# Side-chain replacements in a nanobody against a Cytophagales DUF6922 protein

The target was a DUF6922 domain-containing protein from Cytophagales, and the sequence used may represent one domain of it. The binder was a 113-residue nanobody. All structures and binding effects described here were predicted by computation, and none was measured.

Target sequence: MNWQKKLFWDIDVTTLDTEKHAGFIMERVLHRGDLDDWNQLKKMYGWARLKEEAIKLRNLDLKTLIFLSTILNIPKDQFRCYSQIQLNQNI

Starting nanobody: EVQLVESGGGVVQPGGSLRLSCVASRITVEDHSMAWYRQTPGNQRDWLATIFYDGDTVYADSVKGRFTVSRDNAKNTVYLQMNSLRPEDTALYYCRDYRGDYWGQGTLVTVSS

Predicted starting complex, target first:
């Protein structure tokens, strides 16, 4: 695993397991990464695994959920966290 | 807004134990990855341990085997069990929620003979 510098400043990246911690890694890249980081995520997991993990993510902001729904072609209501995001939109 | 309140700090002798608590409001700790950090004066906060929302845990080498992070979802609380404490563990300890980048005010641990 070869993530760049400022994505994981707050945890020792050597303790991250790409299989066990896929959700944490995806959320961080999606919320704080750039397009190059997203492309690395796609290479690491592949499209099928990304679809499987994306709908299980617990901590997406609305913008990120809309992005994933669009690019993965998955209805927003299939995402685990969609109802919670709707309740929290007034933050 | 999200609040994280650390407690359980105090003065303890070397070799002793303490359990720190981090009570969260407005987030459900079961759905969040949470971490513990500590800070000494003039230094950046050091990462110590993380509990991921699936329950898996990872530790910094400096505390592995001595500290254990856990949670009680019914109490919406994250814990740090600290055993075999050393003078160099003296610090202000913080819990953190990774999603919203929220921090508590910290709880002071002093390890001294």
């Amino acid at each position: 695993m070869n993530w760049q510098k400022k994505l994981f400043w707050d945890i020792d990246v050597t303790t991250l397991d790409t299989e066990k911690h896929a959700g944490f890694i995806m959320e961080r890249v999606l919320h704080r990464g750039d397009l190059d980081d997203w492309n690395q995520l796609k290479k690491m997991y592949g499209w099928a695994r990304l679809k499987e993990e994306a709908i299980k993510l617990r901590n997406l902001d609305l913008k990120t959920l809309i992005f994933l729904s669009t690019i993965l072609n998955i209805p927003k209501d299939q995402f685990r966290c969609y109802s919670q995001i709707q309740l929290n939109q007034n933050i | 807004e999200v609040q994280l309140v650390e407690s359980g700090g105090g003065v303890v002798q070397p070799g002793g134990s303490l359990r720190l608590s981090c009570v969260a409001s407005r987030i459900t700790v079961e759905d969040h990855s949470m971490a513990w950090y500590r800070q000494t004066p003039g230094n950046q906060r050091d990462w110590l341990a993380t509990i991921f929302y699936d329950g898996d845990t990872v530790y910094a080498d400096s505390v592995k085997g001595r500290f254990t992070v856990s949670r009680d979802n019914a109490k919406n609380t994250v814990y740090l069990q600290m055993n075999s404490l050393r003078p160099e563990d003296t610090a202000l300890y913080y819990c953190r929620d990774y999603r919203g980048d929220y921090w508590g005010q910290g709880t002071l641990v002093t390890v001294s003979s």

Residues are numbered sequentially along each chain, without an antibody numbering scheme. The site on the target combined a largely hydrophobic patch (Ile11, Thr15, Leu16, His21 and Phe24) with the acidic Asp10 and Glu27 and a polar, basic region around Arg58, Asn59 and Arg80.

The nanobody's CDR2 and neighbouring framework covered the patch, CDR1 met the basic region, and CDR3 reached both Asp10 and Asn59. At each step, a script made one replacement in the parent, meaning the best design up to that point.

## Step 1: D31W

D31W, in CDR1, reduced predicted binding. The binder's Asp31 had formed salt bridges with target Arg58 and Arg80. Tryptophan lay against those arginines and Cys81 and kept the backbone hydrogen bond to Asn59, but it had no charge to offer. The added surface apparently did not make up for the ion pairs, and Asp31 stayed.

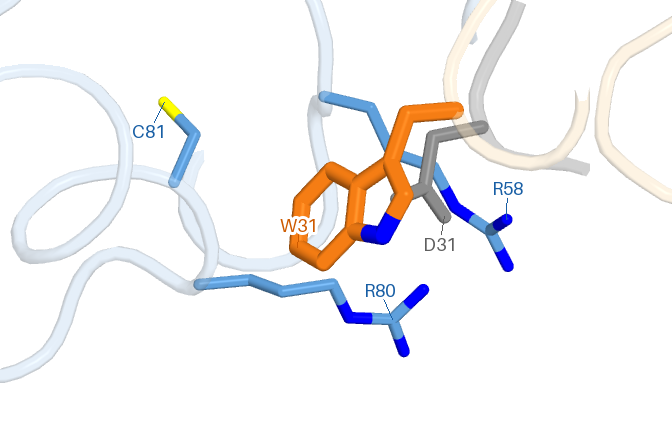
D31W beside target Arg58, Arg80 and Cys81, with the old side chain in gray, the new one in orange and target residues in blue. The close-ups each come from a single predicted structure, whose polar contacts are dashed; only those that persist from model to model count as bonds in the text.

## Step 2: R99W

With R99W in CDR3, computed binding went up. Arginine had rested only on target Asn59, whereas tryptophan also reached His31 and Leu60. Its broad ring probably covered this surface better, and removing a positive charge may have suited the arginine-rich site.

Elsewhere, binder Asp56 settled against target His21, while binder Asp31 lost its packing on Arg58 and binder His32 its hydrogen bond to Asn59. The variant became the parent.

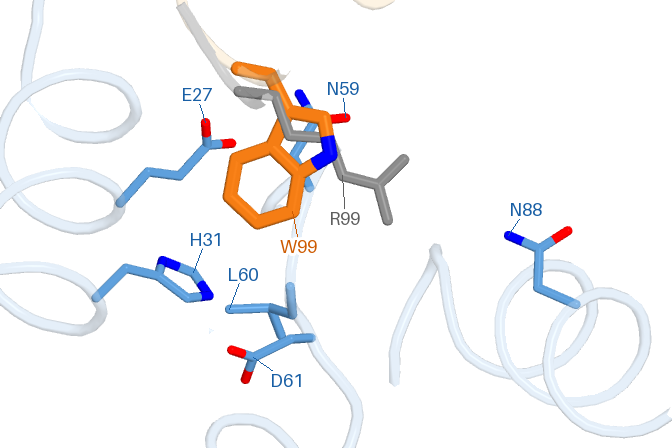
R99W among target His31, Asn59, Leu60 and Asp61.

## Step 3: S33L

S33L, in CDR1, was predicted to be highly damaging. The small Ser33 had sat against target Phe24, and with leucine no reliable binding pose emerged. Leucine ordinarily pairs well with an aromatic ring, so lack of room is the likelier explanation. Serine was kept.

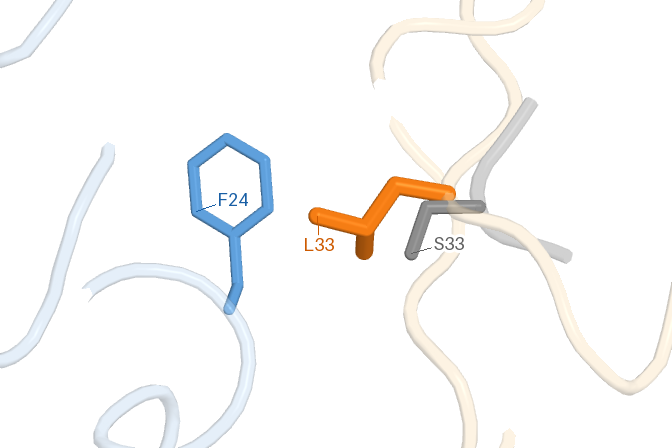
S33L next to target Phe24.

## Step 4: F52V

F52V, in CDR2, brought a large predicted loss. In the parent, Phe52 spanned target Ile11, Leu16, His21 and Phe24, while the valine variant could not be placed with confidence. A short, branched side chain presumably could not fill the space that the ring had occupied. The parent was unchanged.

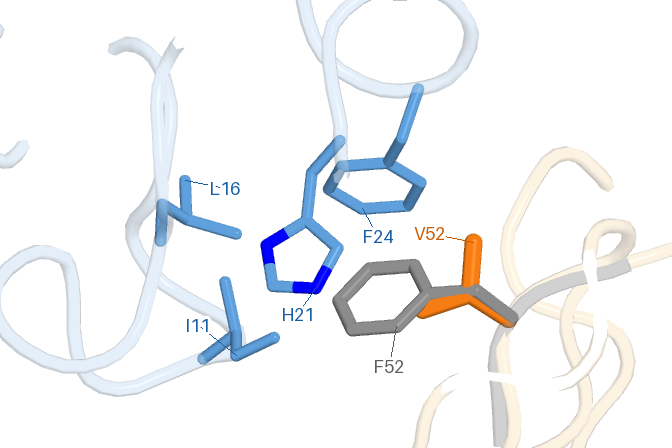
F52V laid onto the parent's pose, with target Ile11, Leu16, His21 and Phe24.

## Step 5: T50W

The CDR2 variant T50W was expected to be a much weaker binder. Thr50 had fitted against target Ile11, and tryptophan left the complex without a dependable pose. The indole was probably too bulky for this spot, so threonine remained.

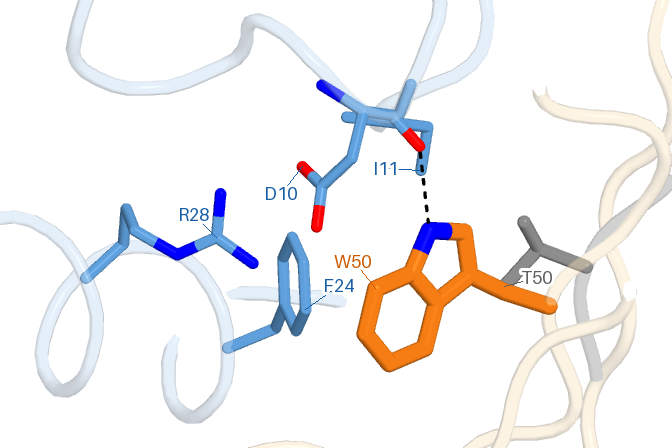
T50W near target Asp10, Ile11, Phe24 and Arg28.

## Step 6: Y53R

Computed binding went down with Y53R in CDR2. Tyr53 had hydrogen-bonded to target Glu27 and lain against it and Arg58. Arginine made a salt bridge to Glu27 but also brought its positive charge close to Arg58, and that repulsion may have outweighed the attraction.

Binder Trp47 gained contact with target Asp10 and binder Asp101 paired with Arg32, while binder Asp56 lost its packing on His21. The replacement was dropped.

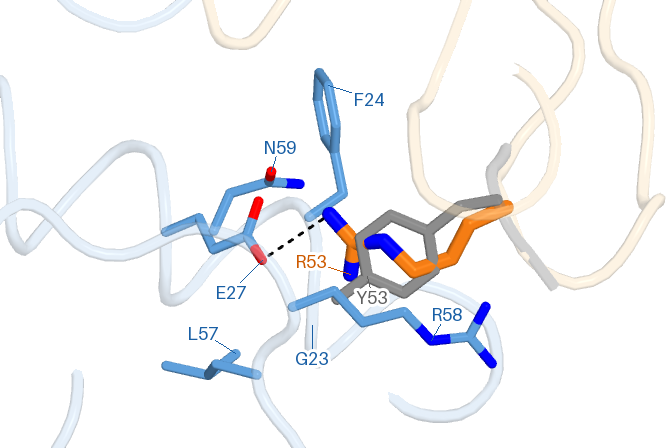
Y53R with target Glu27, Arg58 and their neighbours.

## Step 7: F52L

F52L sharply reduced predicted binding. The contacts of Phe52 with target Ile11, Leu16, His21 and Phe24 gave way to an uncertain pose. Leucine is closer to phenylalanine in size than valine is, which suggested that the patch needed a flat ring as well as hydrophobic bulk. Phe52 was retained.

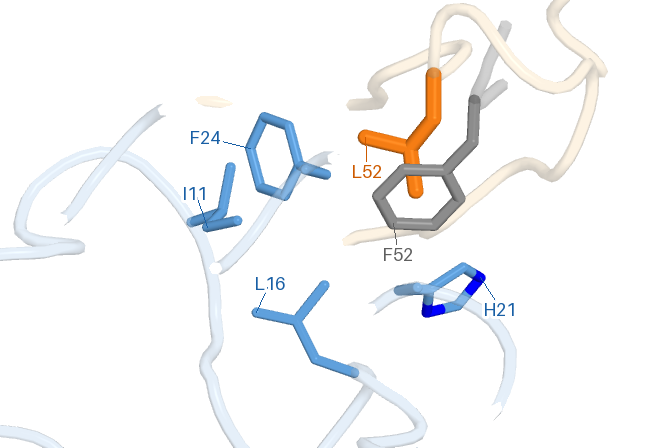
F52L facing target Ile11, Leu16, His21 and Phe24.

## Step 8: D54G

D54G, in CDR2, was predicted to be advantageous. Asp54 had only grazed target Lys20, and glycine made no lasting contact of its own. The neighbouring binder Tyr53, however, now also reached target Gly23. Glycine's backbone freedom may have let the loop settle more comfortably, though the contacts did not establish this. The new parent carried R99W/D54G.

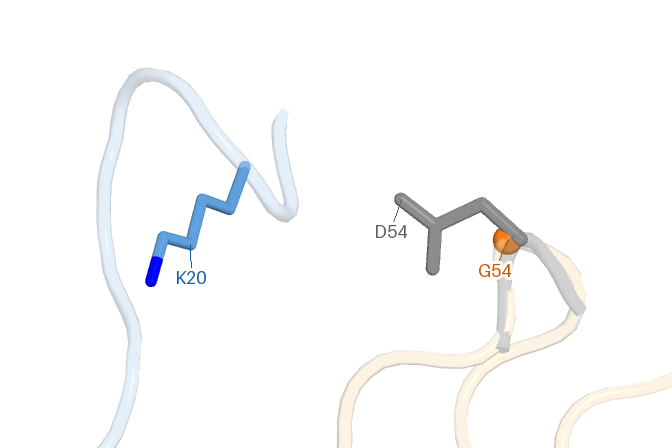
D54G near target Lys20.

## Step 9: T50V

Predicted binding was reduced by T50V. Threonine had packed against target Ile11, whereas valine only brushed it. The two side chains are nearly the same size, so the hydroxyl may have helped position this part of the binder, although no hydrogen bond from it to the target was seen. Thr50 stayed.

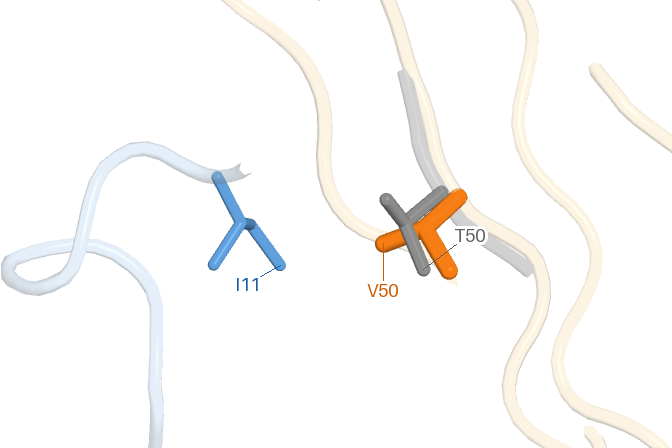
T50V beside target Ile11.

## Step 10: V58H

V58H, in CDR2, gave a steep predicted loss. Histidine kept valine's contact with target Thr15 and added a hydrogen bond to its backbone. New hydrogen bonds also linked binder His32 to Asn59 and the backbone of binder Tyr98 to Arg32.

However, binder Trp47 came away from target Ile11 and Thr15, and binder Thr50 from Ile11. The larger, polar ring seemed to have disturbed packing that mattered more than the added bonds. Valine was kept.

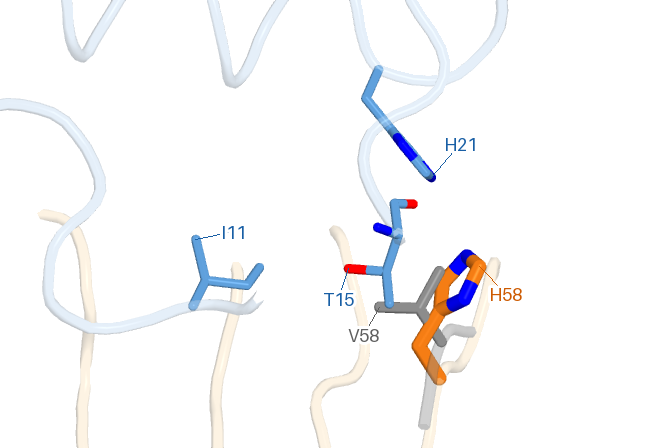
V58H with target Ile11, Thr15 and His21.

## Step 11: F52E

Computed binding went far down with F52E. No credible pose was found once glutamate replaced the ring that had covered target Ile11, Leu16, His21 and Phe24. Burying a carboxylate against this mostly nonpolar surface would be costly, and the variant was set aside.

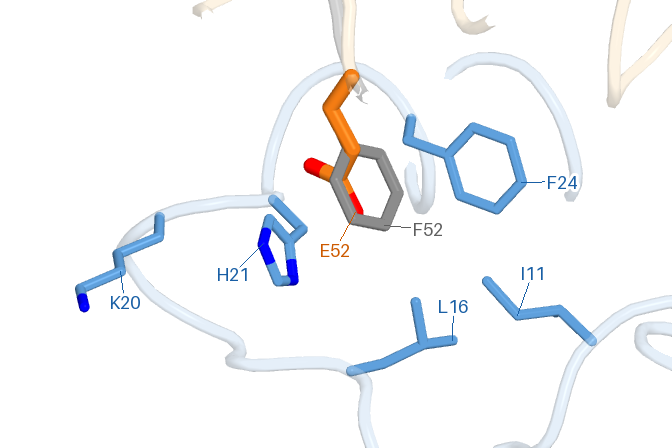
F52E laid onto the parent's pose, near target Ile11, Leu16, Lys20, His21 and Phe24.

## Step 12: D56G

D56G, in CDR2, was predicted to be severely damaging. Asp56 had both hydrogen-bonded to target His21 and rested against it. With glycine the nanobody shifted, leaving position 56 in faint contact with target Leu35, and binder Tyr98 lost its hydrogen bond to the Asp10 backbone. The aspartate probably helped fix the nanobody's orientation, and it was retained.

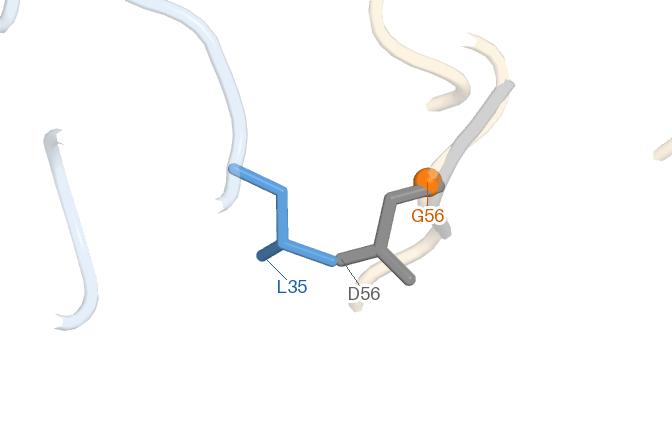
D56G near target Leu35, with the old binder laid onto the new pose.

## Step 13: E30S

E30S, in CDR1, left predicted binding essentially unchanged. Glu30 had bonded to target Arg58 through its backbone, while serine made no consistent contact. The hydrogen bond from binder Tyr98 to the Asp10 backbone also disappeared. Neither bond appeared decisive, but without a gain the parent stood.

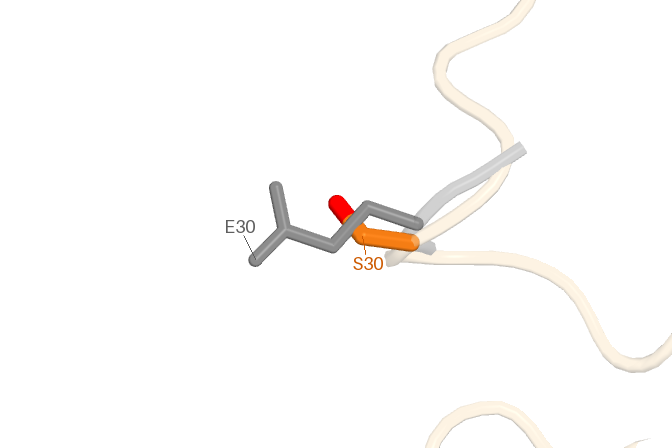
E30S, with no target residue close enough to be drawn.

## Step 14: Y53S

Y53S was predicted to be tolerated, with little change either way. Serine still touched target Arg58 but gave up tyrosine's packing on Gly23 and Glu27 and its hydrogen bond to Glu27. Binder Tyr98 again lost its bond to the Asp10 backbone.

The ring thus seemed dispensable, which pointed to arginine's own charge or shape as the trouble in Y53R. It also cast doubt on the Gly23 contact as the source of the predicted D54G gain. Tyr53 remained in the parent.

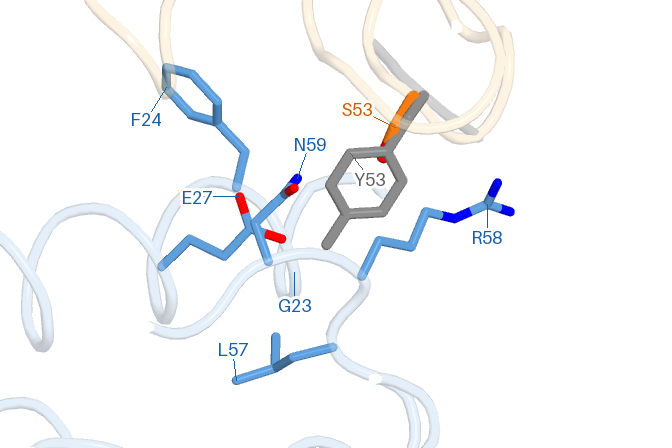
Y53S with target Gly23, Glu27, Arg58 and their neighbours.

## Step 15: W99R

The reversion W99R was expected to be a weaker binder. Arginine touched target Asn59 but lost tryptophan's reach to His31 and Leu60. Binder Tyr53 also left target Gly23, while binder Tyr37 gained packing on Asp10. The predicted advantage of tryptophan therefore held with Gly54 present, and Trp99 was kept.

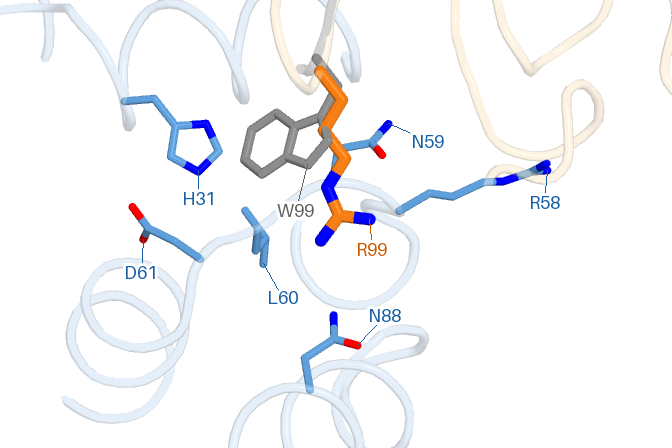
W99R among target His31, Arg58, Asn59 and Leu60.

## Step 16: F52W

F52W produced a large predicted loss. Tryptophan preserved phenylalanine's contacts with target Ile11, Leu16, His21 and Phe24 and added a hydrogen bond to His21. Binder His32 also bonded to Asn59, and binder Tyr98 reached Ile11.

Yet binder Trp47 lost target Ile11 and Asp12, and binder Thr50 lost Ile11, much as with V58H. The larger ring may have propped these neighbours off the surface. Phenylalanine stayed.

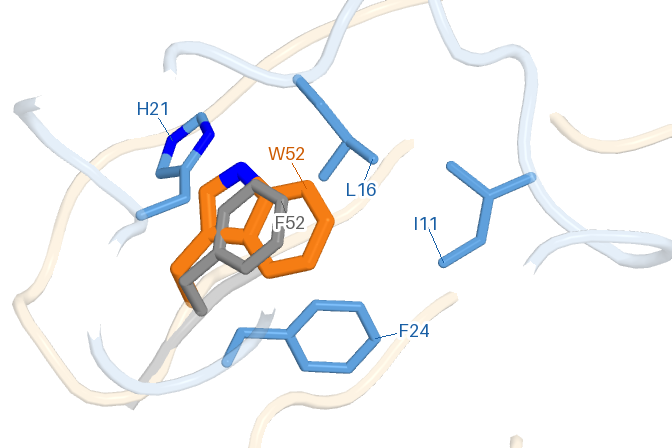
F52W against target Ile11, Leu16, His21 and Phe24.

## Step 17: F52R

With F52R, predicted binding was greatly reduced. The model found no convincing arrangement without the phenyl ring on target Ile11, Leu16, His21 and Phe24. A long, charged side chain was probably as poorly matched to the patch as glutamate had been, and the parent was retained.

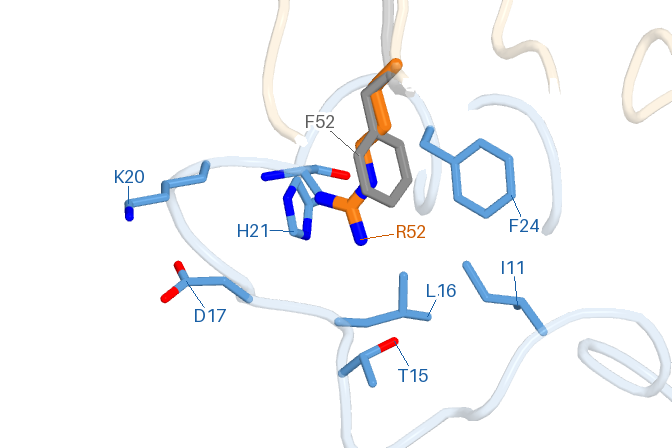
F52R laid onto the parent's pose, with target Ile11, Leu16, His21, Phe24 and nearby residues.

## The resulting design

The best design was R99W/D54G. Its predicted binding was improved over the start, and its interface was modelled with confidence.

Final nanobody: EVQLVESGGGVVQPGGSLRLSCVASRITVEDHSMAWYRQTPGNQRDWLATIFYGGDTVYADSVKGRFTVSRDNAKNTVYLQMNSLRPEDTALYYCRDYWGDYWGQGTLVTVSS

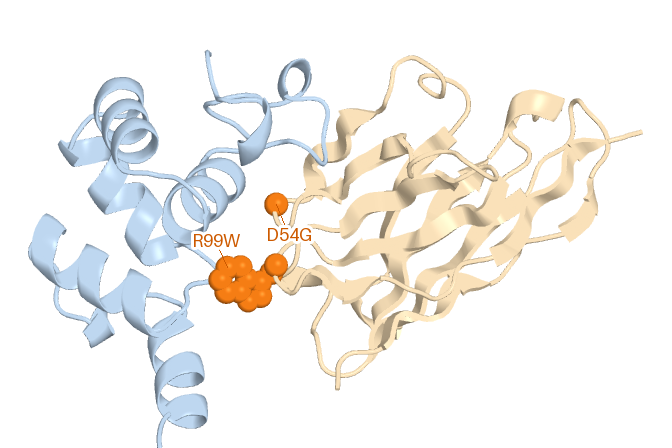
The whole final complex, with the target in pale blue, the binder in pale orange and the replaced positions, D54G and R99W, as orange spheres.

## What this target wants from a binder

The predictions favored a close fit over the target's hydrophobic patch. Binder position 52 needed phenylalanine, since the smaller, larger and charged alternatives all brought large predicted losses. Around it, the preferred residues were compact: Ser33 against target Phe24, Thr50 against Ile11 and Val58 against Thr15. Binder Trp47 was never replaced, but loss of its packing on Ile11 accompanied large predicted losses.

Around the patch, the predictions favored binder Asp56 bonded to target His21, Asp31 paired with Arg58 and Arg80, and the broad ring of Trp99 over His31, Asn59 and Leu60. Glycine was preferred to aspartate at binder position 54, and positions 30 and 53 each accepted serine.

They argued against extra bulk on the hydrophobic patch, a charge at binder position 52, arginine near target Arg58, and new hydrogen bonds gained at the expense of packing around target Ile11.